The target is a DUF4189 domain-containing protein from Stenotrophomonas, and the sequence shown may be one domain of it.

Target: MRNWTLLLGLFVLPAVAFAEGNCPPGFYPIGGQGVQGCASIPGAAASVPPSQAPRQAPKGEWEKRWGAIAEGAVSSQGGSKPTGTAVSQRTESLARSVALDACRRAGGGNCRIAISYYNQCVAMADPVGALNPGAITVSWRAETADLAKRNALRECRGDRNQSCEVVYSACSLPEFRAY

The binder is a nanobody, numbered sequentially along the chain shown, and it starts as follows.

Starting binder: EVQLLESGGGLVQAGDSLRLSCAASGRTSSLNLMGWFRQAPGKEREFVAAIPWYGDDTYYADSVKGRFTISRDNAKNTVYLQMNSLKPEDTAIYYCAASRVFSELYYDEPEEYNYWGQGTQVTVSS

Every structure and every binding effect described here is computed, and none has been measured.

The first variant carries V101Q, a mutation in the binder's CDR3, and is predicted to be strongly deleterious. In the parent, which here is the starting binder, V101 rests its small hydrophobic side chain against T83, T85 and Y168 of the target. Glutamine is longer and polar, and the model no longer finds a dependable placement for the binder, so no new contacts can be read. A likely reason is that a polar amide is a poor replacement for valine against this surface. The parent is unchanged.

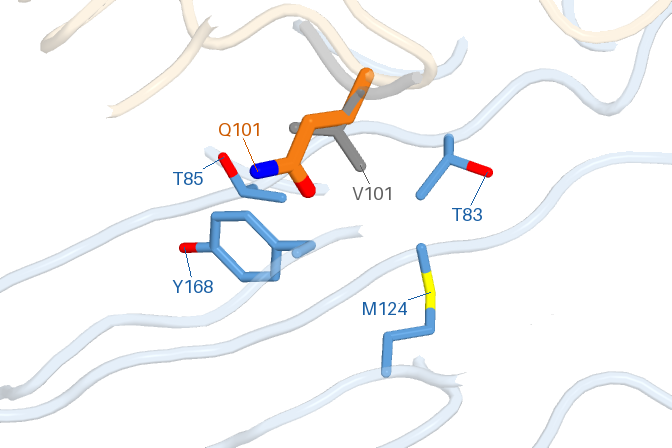
V101Q in close-up, laid onto the parent's pose, with the old side chain gray, the new one orange and the target's T83, T85, M124 and Y168 blue. Each close-up shows one of several predicted models, with close polar atoms joined by dashes; the discussion ignores those that don't recur across predictions.

Two residues along CDR3, S103R replaces a small neutral side chain with a long, positively charged one. The mutation is predicted to be strongly deleterious. S103 does little in the parent beyond a marginal contact with the target's T85, so no important bond is obviously lost. The modelled complex nevertheless becomes unreliable. The added bulk and charge may be hard to accommodate here, but the contacts alone do not settle the matter. The parent stays in place.

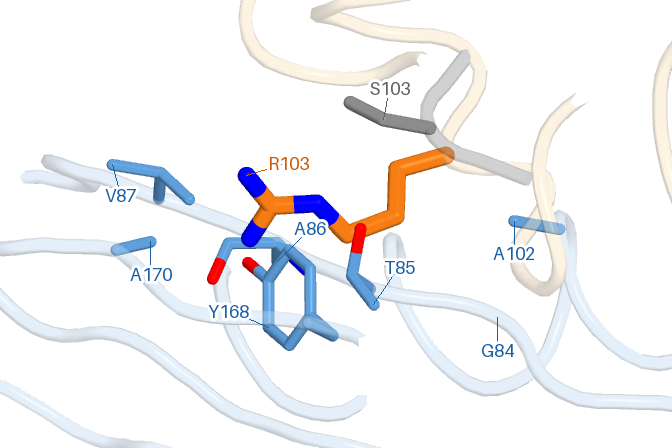
S103R in close-up, laid onto the parent's pose, beside the target's G84, T85, A86, V87, A102, Y168 and A170.

R100N shortens a CDR3 arginine to a neutral asparagine, and the modelled interaction gets much weaker. In the parent, R100 does several jobs at once: it forms a salt bridge with the target's D126, hydrogen-bonds to T83, and lies against M124 and V167. With N100, the binding arrangement can no longer be predicted with confidence. Asparagine is polar but has neither the charge for a salt bridge nor the length of arginine, which plausibly explains the loss. The parent is kept.

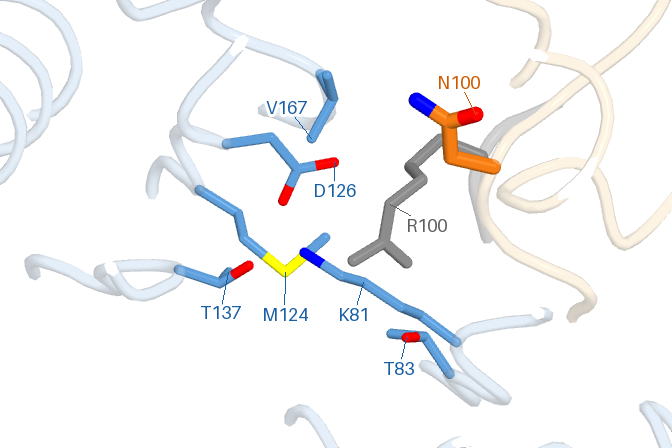
R100N in close-up, laid onto the parent's pose, with the target's K81, T83, M124, D126, T137 and V167.

In CDR1, N32W exchanges a compact polar residue for the largest aromatic one, and it is predicted to be strongly deleterious. The side chain of N32 hydrogen-bonds to the target's backbone at K81 and T83 and also touches P82. For W32 the model gives no trustworthy position. Tryptophan is far bulkier and cannot reproduce the amide's bonding, so it probably suits this stretch of exposed backbone badly. The parent does not change.

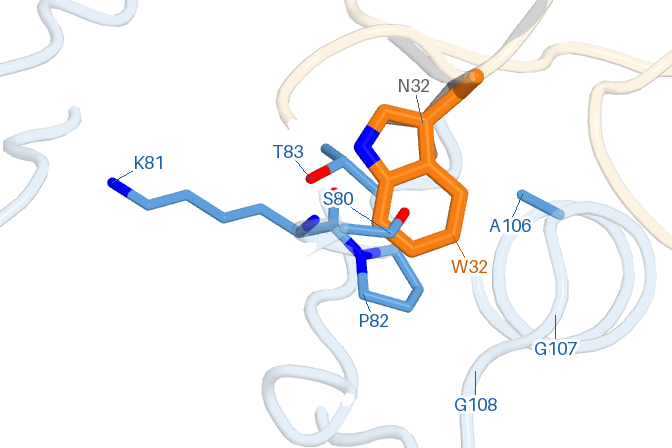
N32W in close-up, laid onto the parent's pose, with the target's S80, K81, P82, T83, A106, G107 and G108.

F102N puts a small polar amide in place of a CDR3 aromatic ring. This variant too is predicted to be strongly deleterious. In the parent, F102 pairs through its backbone with the backbone of the target's T83 and T85, while its side chain covers A102, R105 and A106 on a helix. Asparagine has a backbone as well, so the backbone pairing need not be what fails first. The likelier cause is the loss of the large hydrophobic ring over the helix. No reliable complex is predicted, and the parent remains.

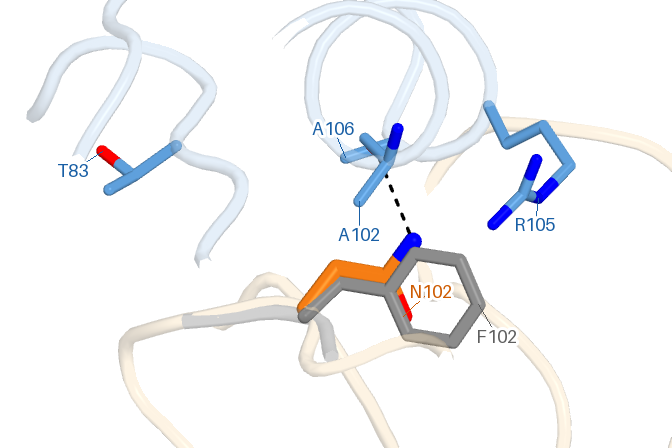
F102N in close-up, with the target's T83, A102, R105 and A106.

V101D returns to the CDR3 valine, this time introducing a negative charge, and the modelled interaction again gets much weaker. The parent's V101 sits against T83, T85 and Y168 of the target, whereas D101 has no placement that the model supports. As with glutamine at this position, a polar side chain replaces a hydrophobic one, and that shared feature is a reasonable explanation. The parent is still the starting binder.

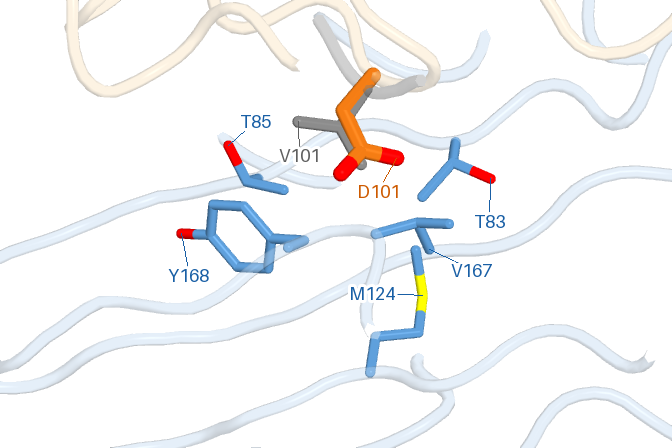
V101D in close-up, laid onto the parent's pose, with the target's T83, T85, M124, V167 and Y168.

P52S, in CDR2, trades a rigid, nonpolar proline for a small hydroxyl-bearing serine, and it is predicted to be beneficial. P52 made only marginal contact with the target's R105. S52 instead hydrogen-bonds through its side chain to the backbone of R105. Elsewhere, the binder's first residue, E1, now rests against V128 of the target. The new hydrogen bond is a plausible source of the predicted gain, since proline's side chain cannot form one. This variant becomes the parent, and S52 is carried forward.

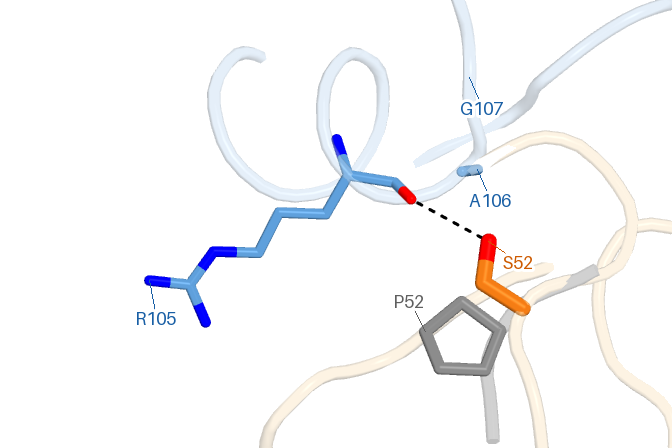
P52S in close-up, with the target's R105, A106 and G107.

L105E replaces a CDR3 leucine with a negatively charged glutamate, and is predicted to be strongly deleterious. In the parent, L105 has only slight contact with the target's Q89, so the contacts do not explain so large a drop. With E105, no dependable complex is predicted. Exchanging a hydrophobic side chain for a charged one may disturb the loop itself, though this is only a possibility. The parent, with S52, is retained.

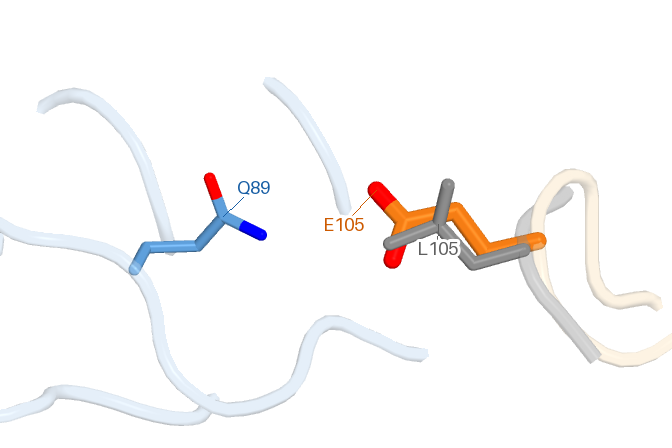
L105E in close-up, laid onto the parent's pose, with the target's Q89.

With R100T the CDR3 arginine becomes a short, neutral threonine, and the change is predicted to be strongly deleterious. In the current parent, R100 bonds to T83 and to the backbone of K81, forms its salt bridge with D126, and packs against M124, D126 and V167. In the variant the binder is modelled in a different place on the target, where T100 has little more than a brush with A114. Threonine, like asparagine before it, lacks the charge and reach of arginine, which may be why the original arrangement is lost. The parent is unchanged.

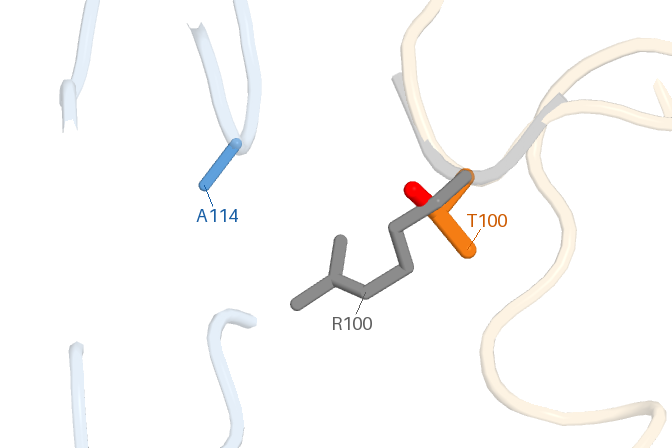
R100T in close-up, with the parent binder laid onto the variant's pose, and the target's A114.

N114D, near the end of CDR3, swaps an amide for an acid of almost the same size. It is predicted to be strongly deleterious. The side chain of N114 hydrogen-bonds to the backbone of the target's V167, while D114 cannot be placed with any confidence. Because the two side chains are so similar in size, the added negative charge is the likeliest culprit. The parent keeps N114.

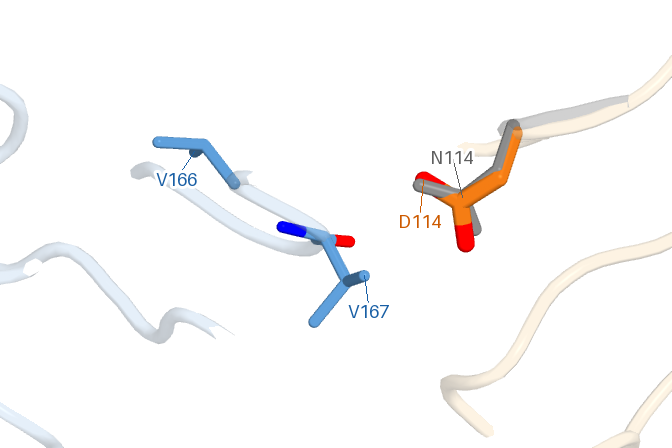
N114D in close-up, laid onto the parent's pose, with the target's V166 and V167.

R100H brings in a ring that can carry a positive charge but is often neutral. The modelled interaction gets much weaker. The parent's arginine holds D126 by a salt bridge, bonds to T83 and the backbone of K81, and covers M124 and V167, yet no firm arrangement is predicted with H100. Histidine is shorter and less dependably charged, so it probably cannot fill all these roles. The parent stands.

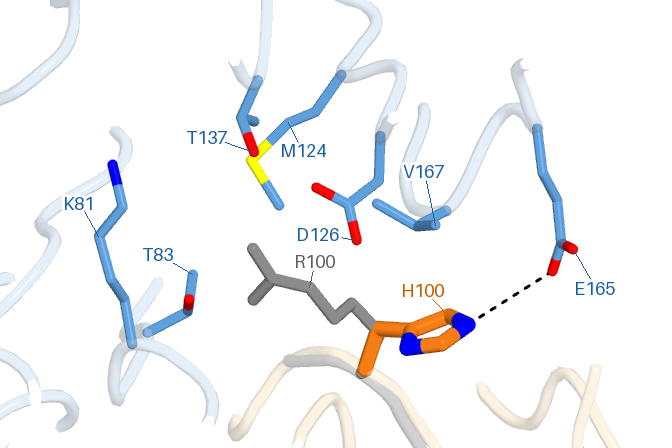
R100H in close-up, with the target's K81, T83, M124, D126, T137, E165 and V167.

V101D is now tested again, this time with S52 present, and it is once more predicted to be strongly deleterious. V101 still lies against T83, T85 and Y168 of the target in the parent, and D101 still leaves the model without a reliable complex. The improvement at position 52 does not rescue it, which fits the view that a charged side chain is unsuited to this contact. The parent is not replaced.

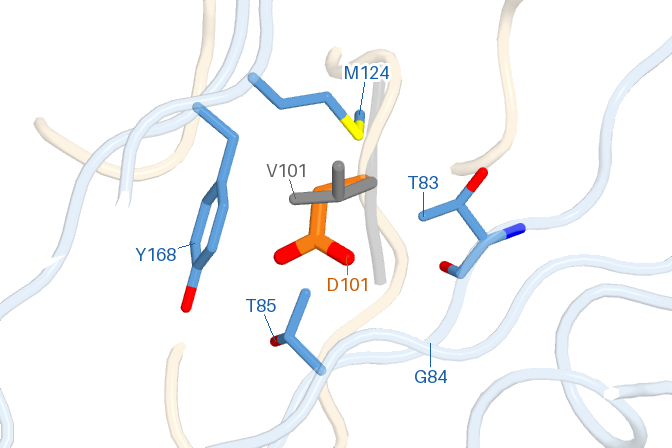
V101D in the S52 background, in close-up and laid onto the parent's pose, with the target's T83, G84, T85, M124 and Y168.

S29T adds one methyl group to a CDR1 serine, and is predicted to be neutral. S29 lies close to the target's G79, S80 and K81 without a strong contact. In the variant, the backbone of T29 hydrogen-bonds to S80. Threonine keeps the hydroxyl and is only slightly larger, so a small effect is unsurprising, and the extra bond brings no clear predicted benefit. The parent keeps S29.

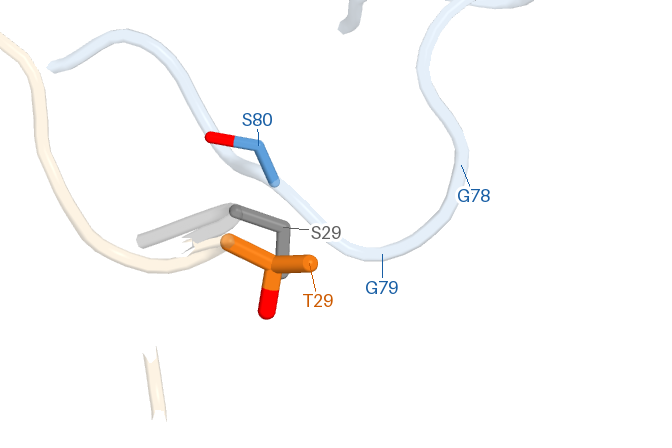
S29T in close-up, with the target's G78, G79 and S80.

D57W replaces a CDR2 aspartate with a large aromatic residue, yet it too is predicted to be neutral. Both D57 and W57 pack against the target's R105. Around them the contacts shift: F102 gains packing on A106 but loses a backbone hydrogen bond to T85, and Y54 no longer touches S80. An aromatic ring can lie favorably against arginine, which may offset the loss of the acid's charge. The parent keeps D57.

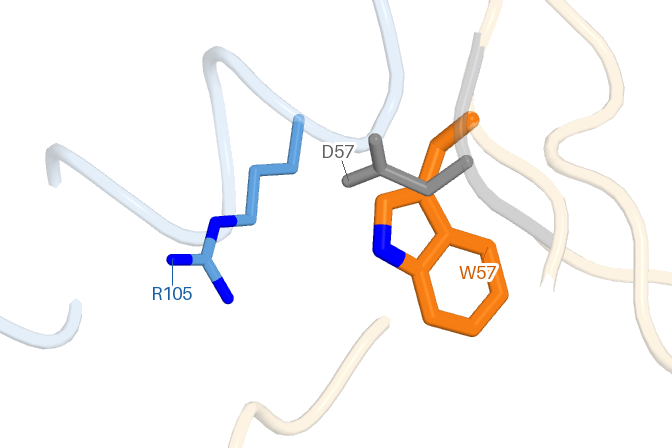
D57W in close-up, with the target's R105.

R100W places a broad aromatic ring where the CDR3 arginine was, and is predicted to be strongly deleterious. Here size is not what is missing. Tryptophan is large enough to cover M124 and V167 of the target, but it has no charge to pair with D126, and the model finds no convincing complex. Packing surface alone therefore seems insufficient at this position. The parent is retained.

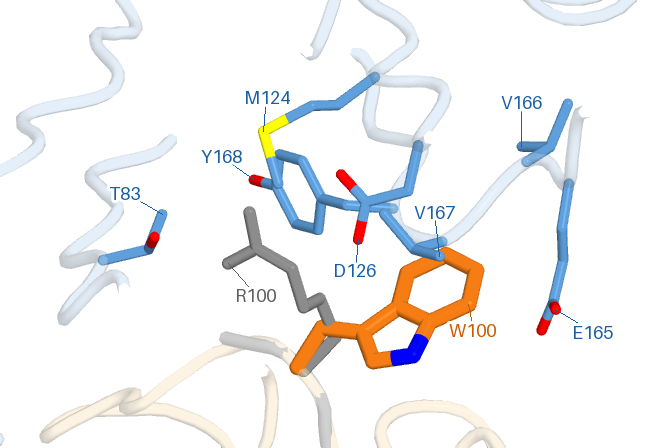
R100W in close-up, laid onto the parent's pose, with the target's T83, M124, D126, E165, V166, V167 and Y168.

R100G removes the side chain at position 100 altogether, and the modelled interaction again becomes much weaker. Everything the arginine side chain supplied is gone: the salt bridge with the target's D126, the bonds to T83 and the K81 backbone, and the cover over M124 and V167. No reliable arrangement is predicted. Glycine also makes a loop more flexible, but the missing side chain is explanation enough. The parent does not change.

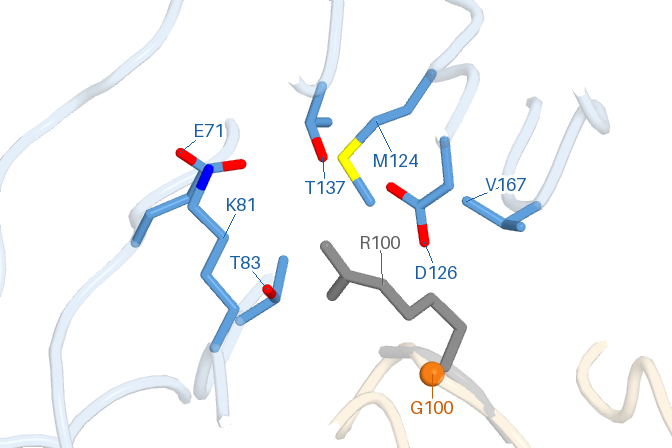
R100G in close-up, laid onto the parent's pose, with the target's E71, K81, T83, M124, D126, T137 and V167.

Y115I swaps a CDR3 tyrosine for a purely hydrophobic isoleucine, and is predicted to be deleterious, though less drastically than the changes at R100. Y115 hydrogen-bonds to the target's E165, whereas I115 has no lasting contact with the target. The neighboring N114 also loses its bond to the backbone of V167, and R100 comes near the like-charged K81. Isoleucine cannot form a side-chain hydrogen bond, which probably accounts for part of the loss. The parent keeps Y115.

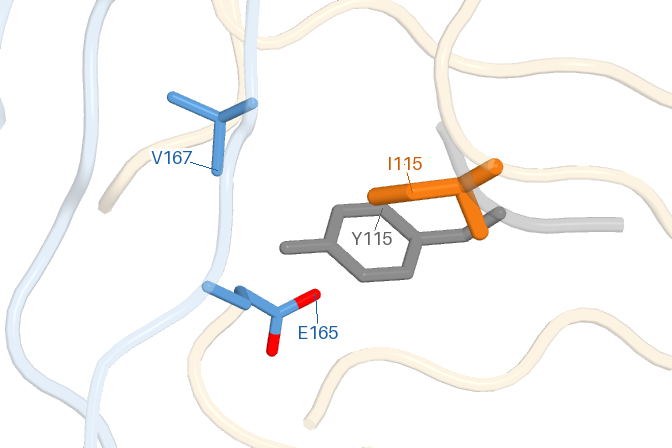
Y115I in close-up, with the target's E165 and V167.

L31I, in CDR1, merely moves a branch point within a hydrophobic side chain of equal size, and it is predicted to be strongly beneficial. Neither L31 nor I31 has a lasting contact with the target. The one recorded gain lies nearby, where the side chain of S29 now hydrogen-bonds to the backbone of G79. The different side-chain shape may subtly affect CDR1, but the contacts do not explain a gain this large. This variant becomes the new parent, carrying both S52 and I31.

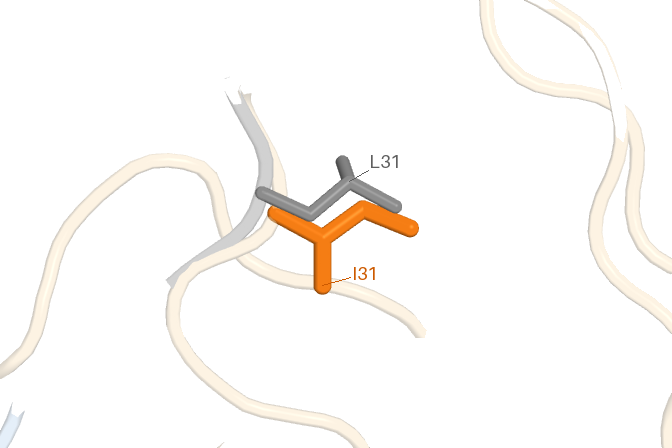
L31I in close-up, with no target residue near enough to be drawn.

That last variant, P52S + L31I, is the best design overall, and its interaction is predicted to be far stronger than that of the starting binder.

Final binder: EVQLLESGGGLVQAGDSLRLSCAASGRTSSINLMGWFRQAPGKEREFVAAISWYGDDTYYADSVKGRFTISRDNAKNTVYLQMNSLKPEDTAIYYCAASRVFSELYYDEPEEYNYWGQGTQVTVSS

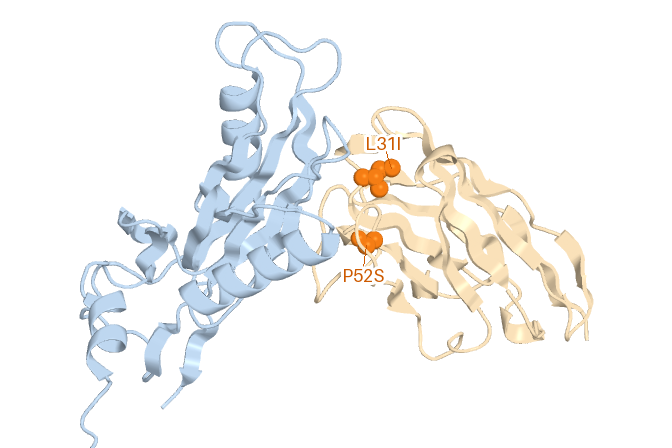
The whole final complex, with the target pale blue, the binder pale orange and the side chains that differ from the start shown as orange spheres.

Taken together, the predictions favor a binder whose CDR3 supplies a specific set of side chains. Position 100 wants arginine: asparagine, threonine, histidine, tryptophan and glycine all fail there, consistent with a need for both lasting positive charge toward D126 and length to reach T83, K81, M124 and V167. Position 101 wants a small hydrophobic residue against T83, T85 and Y168, and polar or acidic replacements are best avoided. Position 102 favors a large aromatic over the helix at A102 and R105, judging by the failure of asparagine. At 114 a neutral amide is preferred to an acid, and at 115 a tyrosine that can bond to E165 is preferred to isoleucine.

In CDR1, N32 suits the exposed backbone at K81 and T83, where bulky tryptophan does not. In CDR2, a small hydroxyl at 52 is favored for its bond to the backbone of R105. Position 57 is more tolerant, accepting either an acid or an aromatic beside R105. E104 also forms a salt bridge with R105 in the final model, but no mutation tests its importance.

Light contact does not make a position free to change. Arginine at 103 and glutamate at 105 are both predicted to be very harmful, so new charge in the middle of CDR3 is a risk. Conversely, isoleucine at 31 is favored without touching the target, for reasons the model leaves open.